Scientist: The target is a DprA winged helix domain-containing protein from Streptomyces, possibly just one domain of it: MGGRAVMLIPHRTSGVEESTLPPDHQRILAAVRQAAGPVMARQVGDALGIDVSVRAKLEPLRGRVVRLVDRGWLRKLPDGRFTTCL

The starting binder is a 125-residue nanobody: QVQLVESGGGSVQAGGSLRLSCAASGNTSSLYYMGWFRQGPGKEREGVASINTRDGFAYYTDSVKGRFTISQDNAKNTIYLQMNSLKPEDTAMYFCAGVEKKGFFGLRVPKDAYWGRGTQVTVSS

Here is the predicted structure of the unmutated complex.
């Protein structure tokens, strides 16, 4: 137990809205949507105002991004960058 | 010290286009991010588009994505905002901002930024 409960991210299915996600995950989706093209996690952190040079701040963000990909809210490209699901 | 001067604002009918410029002077090499923000009547200032000056990567607020394009000319220390398919909702004072520090907030209004005086854009129906 890492001291906090991990927020459960629902799988993206018909009828499940972005608004059901935790606030931090909603902000990640917005940042990816706002980017002009596919993004690295560091670029998402930049858009969110996270000091991406600090590993302790960047790693939790990477974890949230990975969860969003795993649950169908984001798509990971072969080069490791992320984009929205259409 | 950095100074920012916007230009290119004006009045146009809906569907029209305008191109804004923001010329930076002074210690411009310290700027990591530059961007365009706008404030409509009775509204709070909001981010429109921003660009990382090091790699040129851009961000757009949802309501302008696909219609507006931010770009830069590093030789002139200038950024541009090409605004196409303008709507009355785009009517606002447009401000240029420059940010020296890493950890930039994308399209959120930065706390520690240089600001221009603004240029008015008015879109009539």
């Amino acid at each position: 137990m890492g001291g906090r409960a991990v927020m459960l991210i629902p799988h993206r299915t018909s009828g499940v809205e972005e608004s059901t996600l935790p606030p931090d995950h909603q902000r990640i989706l917005a940042a990816v949507r706002q980017a002009a093209g596919p993004v690295m996690a560091r670029q998402v952190g930049d858009a969110l105002g996270i000091d991406v040079s600090v590993r302790a701040k960047l790693e939790p963000l990477r974890g949230r991004v990975v969860r969003l990909v795993d649950r169908g809210w984001l798509r990971k490209l072969p080069d490791g960058r992320f984009t929205t699901c259409l | 010290q950095v100074q920012l001067v916007e230009s290119g604002g004006g009045s146009v009918q809906a569907g029209g286009s305008l191109r804004l410029s923001c010329a930076a002077s002074g210690n411009t090499s310290s700027l990591y991010y530059m961007g365009w923000f706008r404030q409509g009547p009775g509204k709070e200032r909001e981010g429109v588009a921003s660009i990382n000056t090091r790699d040129g990567f851009a961000y757009y607020t949802d309501s302008v994505k696909g219609r507006f394009t931010i770009s830069q000319d590093n030789a002139k220390n200038t950024i541009y905002l090409q605004m196409n398919s303008l709507k009355p909702e785009d009517t606002a004072m447009y401000f240029c901002a420059g940010v020296e520090k890493k950890g930039f907030f994308g399209l959120r209004v930065p706390k520690d930024a240089y600001w221009g005086r603004g240029t008015q854009v008015t879109v009539s129906s």

Where does it sit?

Colleague: On target helices and loops, mainly from R33 to G49. Binder A58 and Y60 form backbone hydrogen bonds with target A36 and Q34, while CDR1 and CDR3 reach the region around target D46. Numbering is sequential along each chain, not an antibody scheme. All structures and outcomes here are computed, not measured.

Scientist: Weaker or stronger: the binder with F104Y?

Colleague: Neither, by prediction, so the starting design remains the baseline. In CDR3, phenylalanine rests against target D46, whereas tyrosine finds no steady partner. Binder F105 and R108 pick up contacts with D46, perhaps offsetting this and losses at target Q43 and A47.

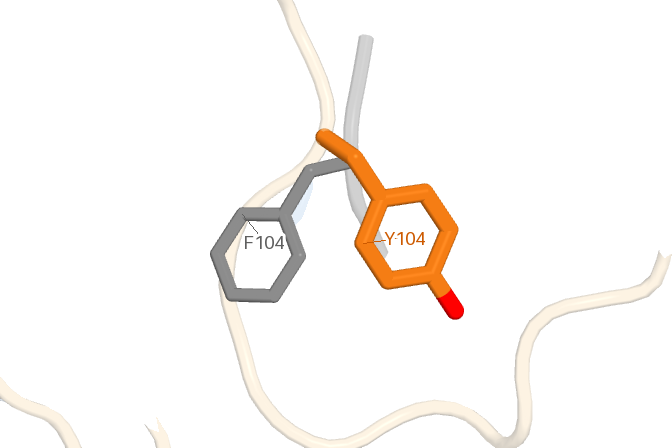
F104Y, with the old binder laid onto the new pose, the old side chain gray and the new orange; target residues, otherwise blue, are too distant to draw. Dashes in these pictures mark polar contacts in a single prediction; the text counts only contacts that most of the models share.

Scientist: Does binding rise after D55H?

Colleague: No, predicted binding falls. The CDR2 aspartate grazes target Q43; histidine makes no lasting contact, and binder F57 also loses its packing against Q43. The larger ring may unsettle this corner.

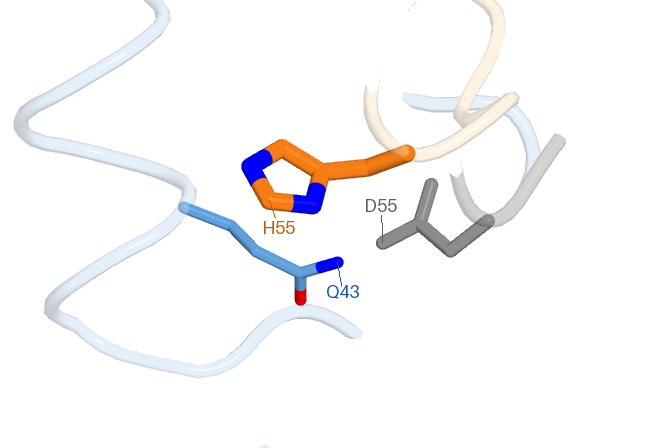
Binder edit D55H with target Q43.

Scientist: Does A58T make a better or a worse binder?

Colleague: A worse one, as modelled. Alanine in CDR2 pairs its backbone with target A36, but the threonine candidate cannot be placed reliably. Branching close to the backbone might disturb that pairing, though there are no dependable contacts to check.

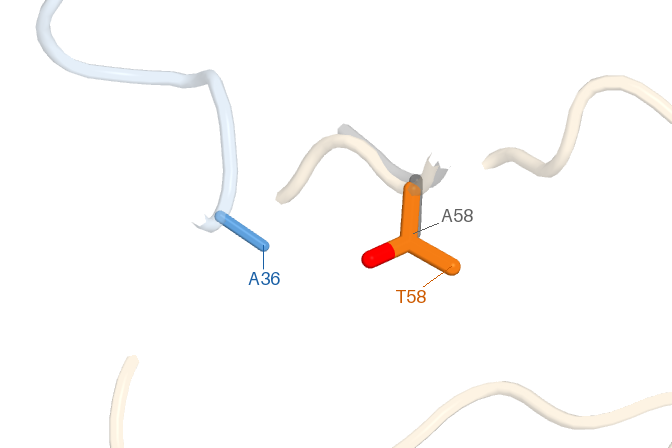
Binder edit A58T with target A36.

Scientist: Does Y32K hurt binding?

Colleague: No, it is predicted to help, and joins the baseline. The CDR1 tyrosine has no steady contact, while lysine forms a salt bridge with target D46. Binder K102 also gains target G49, and binder G106 hydrogen-bonds to target Q34, although binder F57 and Y59 lose contacts with target Q43. Placing a positive charge near an acid plausibly contributes.

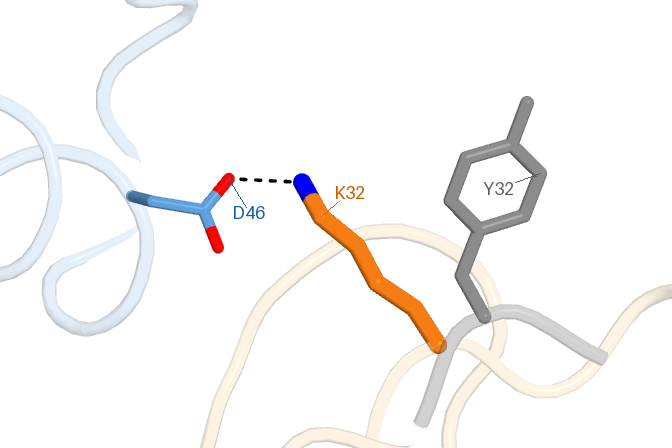
Binder edit Y32K with target D46.

Scientist: Does the candidate with F104Y and G106R bind more tightly than the baseline?

Colleague: No, computed binding is weaker. In CDR3, position 104 goes from brushing target A47 to packing against L48. Arginine replaces glycine's backbone hydrogen bond to target Q34 with a bond of its own and lies along A30, A31 and Q34. Binder K102 also gains a salt bridge with target D51. These added contacts don't explain the decline.

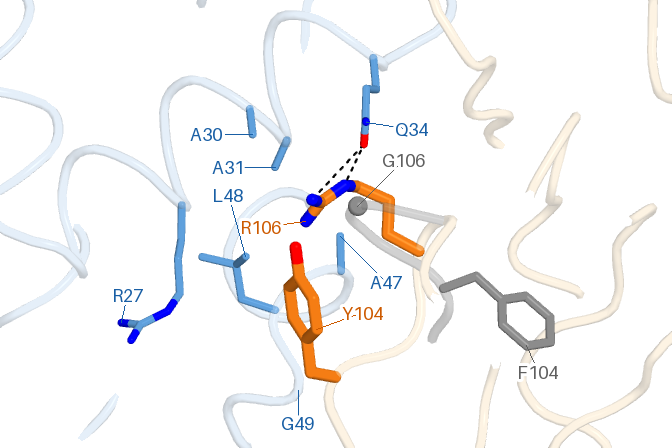
Binder edits F104Y and G106R, the old binder laid onto the new pose, with target A30, A31, Q34, A47 and L48.

Scientist: Would F105M be preferred over the baseline?

Colleague: No, neither is predicted to bind better, so F105 stays. This CDR3 ring leans on target L48, while methionine only skims A47, L48 and G49. Binder F104 gains packing against target D46, but other contacts vanish, including binder K32's salt bridge, which suggests that bridge is replaceable.

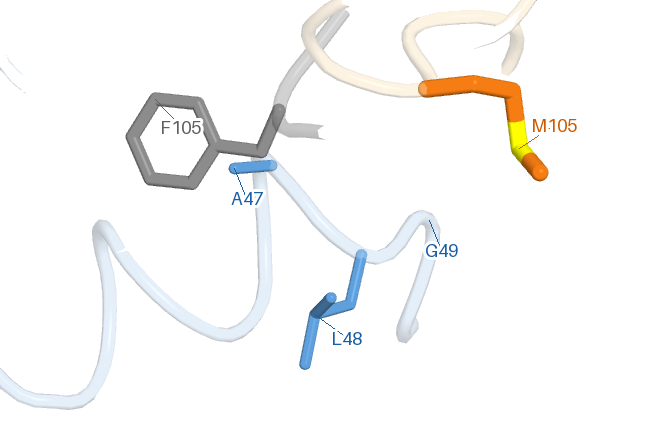
Binder edit F105M, the old binder laid onto the new pose, with target A47, L48 and G49.

Scientist: Weaker or stronger: K32E together with Y59L?

Colleague: Weaker in the prediction, and the pose shifts. Glutamate loses the salt bridge to target D46 and may be repelled by it. In CDR2, leucine keeps tyrosine's packing against target Q34 and A35 and adds A47. Either the reversed charge or the missing ring could be responsible.

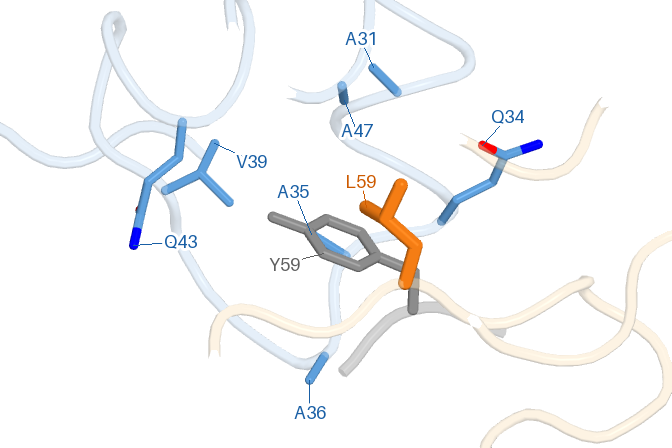
Binder edit Y59L with target Q34, A35, Q43 and A47.

Scientist: Does binding rise after Y59D and F105L?

Colleague: No, it is predicted to fall sharply. In the baseline, binder Y59 covers target Q34 and A35, and binder F105 meets target L48; this candidate has no trustworthy pose. Burying aspartate against a largely nonpolar patch is probably costly, but its effect can't be separated from the leucine's.

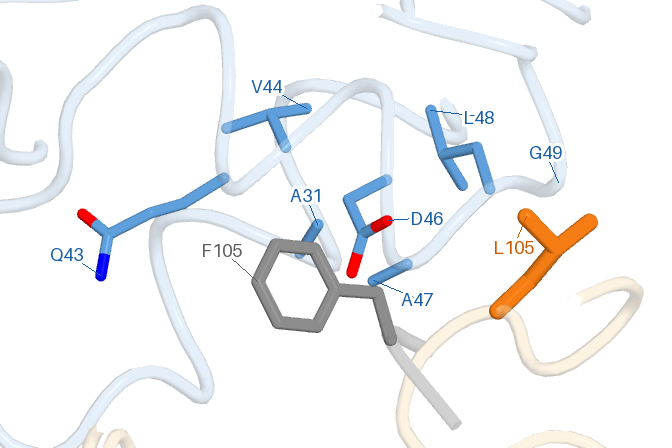
Binder edit F105L, the candidate laid onto the earlier pose, with target D46, A47, L48 and G49.

Scientist: Is the binder better or worse with F57L?

Colleague: Better, by prediction, so the baseline now carries Y32K and F57L. The CDR2 phenylalanine lies against target A35, G37 and V39. Leucine keeps V39 and reaches Q43, and binder D55 gains a hydrogen bond to Q43. A smaller hydrophobic side chain may let this loop settle more comfortably.

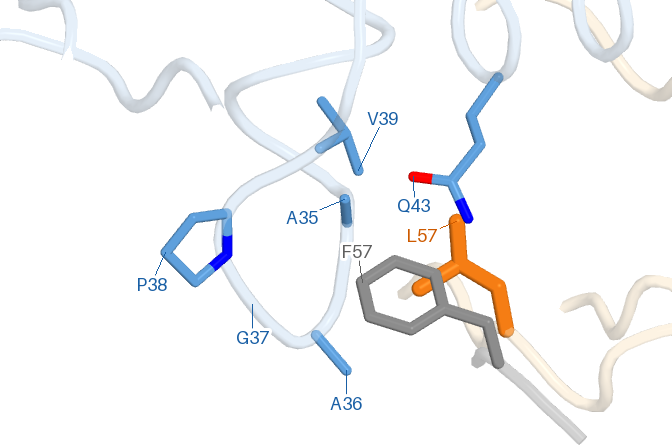
Binder edit F57L with target A35, G37, V39 and Q43.

Scientist: Does G106P hurt binding?

Colleague: No, modelled binding is essentially unchanged, and glycine stays. Proline gives up this CDR3 position's backbone hydrogen bond to target Q34 and nestles against target A47 instead, apparently an even trade.

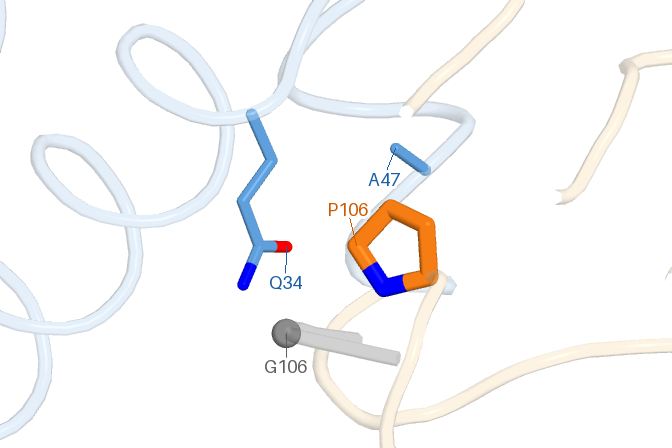
Binder edit G106P, the old binder laid onto the new pose, with target Q34 and A47.

Scientist: Does the candidate with K32N and A58F bind more tightly than the baseline?

Colleague: No, predicted binding is far weaker. Neutral asparagine loses the salt bridge to target D46, while phenylalanine preserves the backbone bond to target A36. The pose shifts, and binder Y33 and N52 lose their hydrogen bonds to D46, despite new CDR3 contacts there. Lost charge, added bulk or both may displace the binder.

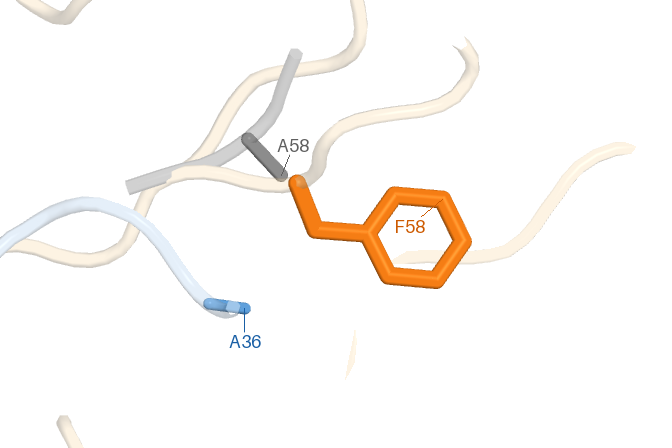
Binder edit A58F with target A36.

Scientist: Would K102P be preferred for engaging the target?

Colleague: No, it and the baseline are expected to bind alike, so lysine remains. That CDR3 lysine only brushes target G49, whereas proline sits against D46 and G49. The closer packing brings no evident benefit.

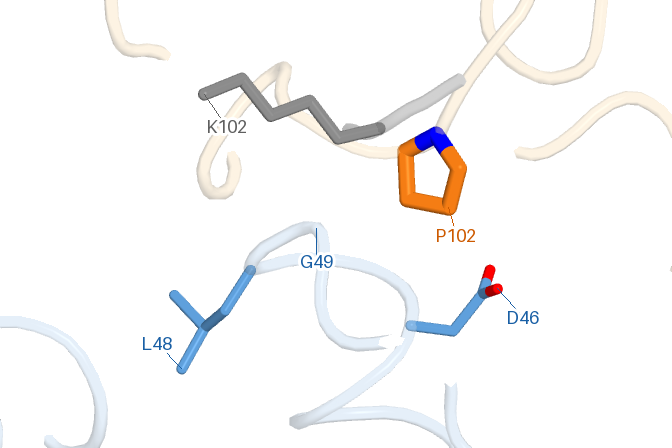
Binder edit K102P with target D46, L48 and G49.

Scientist: Weaker or stronger: the binder with Y59H?

Colleague: Weaker, as computed. Both rings contact target Q34, A35 and A47, but binder Y33 loses its hydrogen bond to the A47 backbone. The smaller, more polar histidine may cover this patch less well. A preference for tyrosine would also fit the leucine and aspartate candidates.

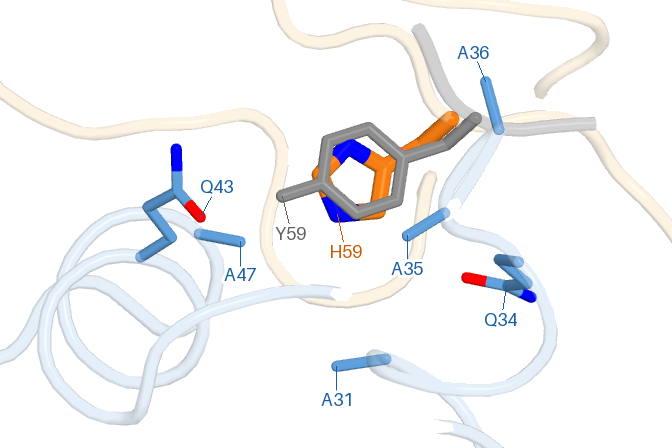
Binder edit Y59H with target Q34, A35 and A47.

Scientist: Does binding rise after Y33R?

Colleague: No, it falls in the prediction. The CDR1 tyrosine hydrogen-bonds to target D46 and the A47 backbone. Arginine makes a salt bridge with D46, but binder K32 loses its own, and binder D55 and F105 lose contacts with target Q43 and R27, respectively. A long, charged side chain here may compete with its neighbour and disturb the surroundings.

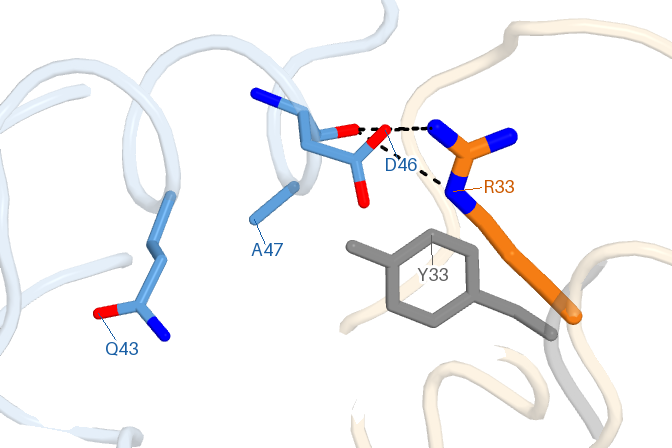
Binder edit Y33R with target Q43, D46 and A47.

Scientist: Does K102R give a better or a worse binder?

Colleague: Neither; predicted binding stays comparable, and the baseline stands. Arginine keeps the positive charge and turns a glancing contact with target G49 into fuller packing. Taken with the proline result, this suggests a tolerant position.

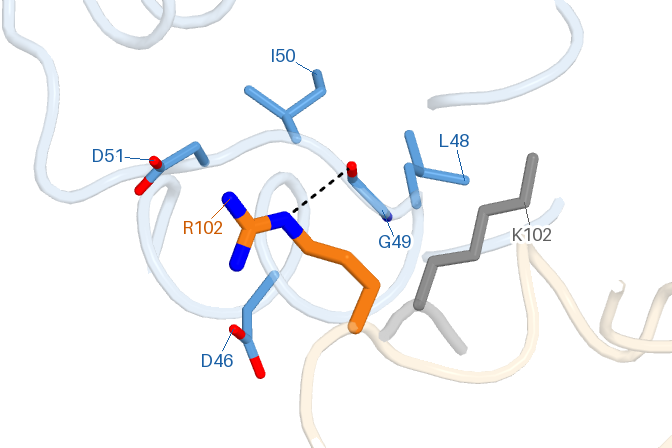
Binder edit K102R with target D46, G49 and D51.

Scientist: Do Y59Q and G103M together hurt binding?

Colleague: Yes, they hurt predicted binding badly. In the baseline, binder Y59 lies across target Q34, A35 and A47, and CDR3's G103 lightly touches target D46, A47 and G49. The candidate finds no reliable placement. Losing the tyrosine is a plausible cause, given the other edits there, but methionine may contribute.

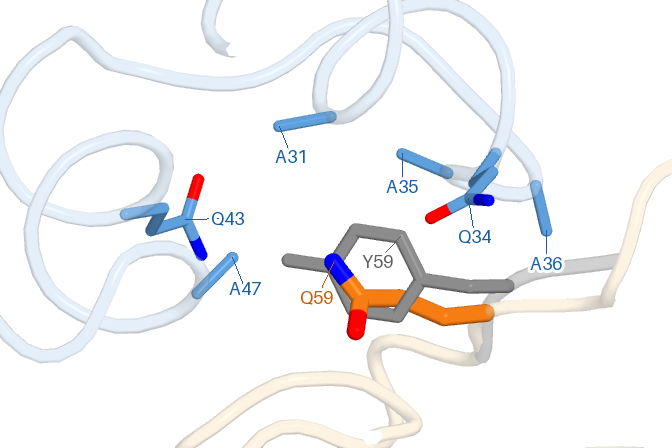
Binder edit Y59Q with target Q34, A35 and A47.

Scientist: Does the candidate with Y33N and G103V bind more tightly than the baseline?

Colleague: Yes, it is predicted to bind more tightly and becomes the baseline. Asparagine drops tyrosine's hydrogen bonds to target D46 and A47, valine drops glycine's faint contacts, and neither touches the target steadily. Binder K32's salt bridge also goes, as does binder L57's packing against target V39 and Q43.

In exchange, binder F104 settles against target D46 and binder D62 against target R33, although binder D55 comes near the like-charged D46. The contacts don't readily explain the gain. The loops may rearrange favorably, and neither edit can be credited alone.

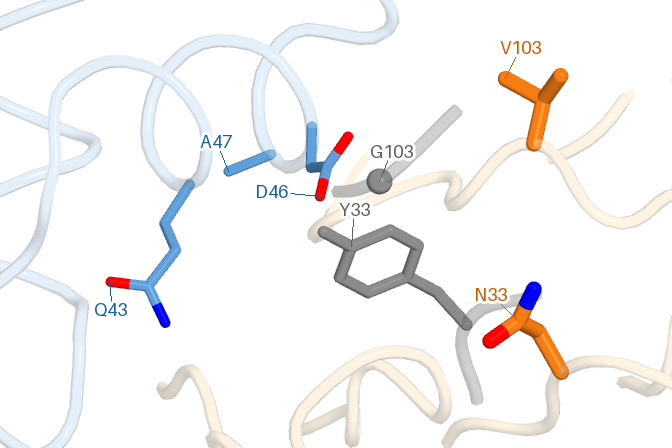
Binder edits Y33N and G103V with target Q43, D46 and A47.

Scientist: Which design is best overall?

Colleague: The one carrying Y32K, Y33N, F57L and G103V. It has a confidently modelled interface and is predicted to bind far better than the start: QVQLVESGGGSVQAGGSLRLSCAASGNTSSLKNMGWFRQGPGKEREGVASINTRDGLAYYTDSVKGRFTISQDNAKNTIYLQMNSLKPEDTAMYFCAGVEKKVFFGLRVPKDAYWGRGTQVTVSS

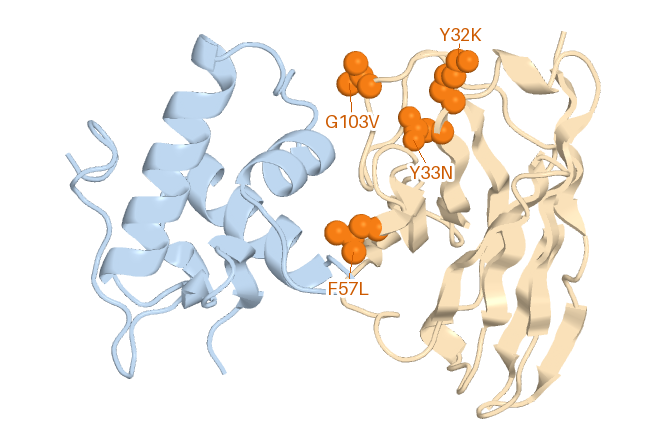
The whole final complex, target pale blue and binder pale orange, with side chains that differ from the start as orange spheres.

Scientist: What does this target want from a binder?

Colleague: The predictions favor a grip built on CDR2 and the adjoining framework. Binder A58 and Y60 pair backbones with target A36 and Q34, acidic D62 forms a salt bridge with target R33, and K65 hydrogen-bonds to the target backbone at R33 and A35. They favor tyrosine at binder 59, covering target Q34, A35 and A47, a small alanine at 58, and leucine over phenylalanine at 57.

Around target D46, they favor polar and positive partners beside hydrophobic packing. In the final design, binder N52 supplies the hydrogen bond, R54 the salt bridge and F104 the ring. Binder D55 holds target Q43, binder L107 meets target Q34, and binder R108 reaches target A47 and L48, though several of these binder positions are untested. Lysine at 32 and the pairing of N33 with V103 are favored too, despite making no steady contact in the final complex.

Binder positions 102, 104, 105 and 106 tolerate the single edits tried, without predicted gain. The predictions argue against replacing Y59 or A58, against histidine at 55 or arginine at 33, and against combining F104Y with G106R, even though that pair adds contacts.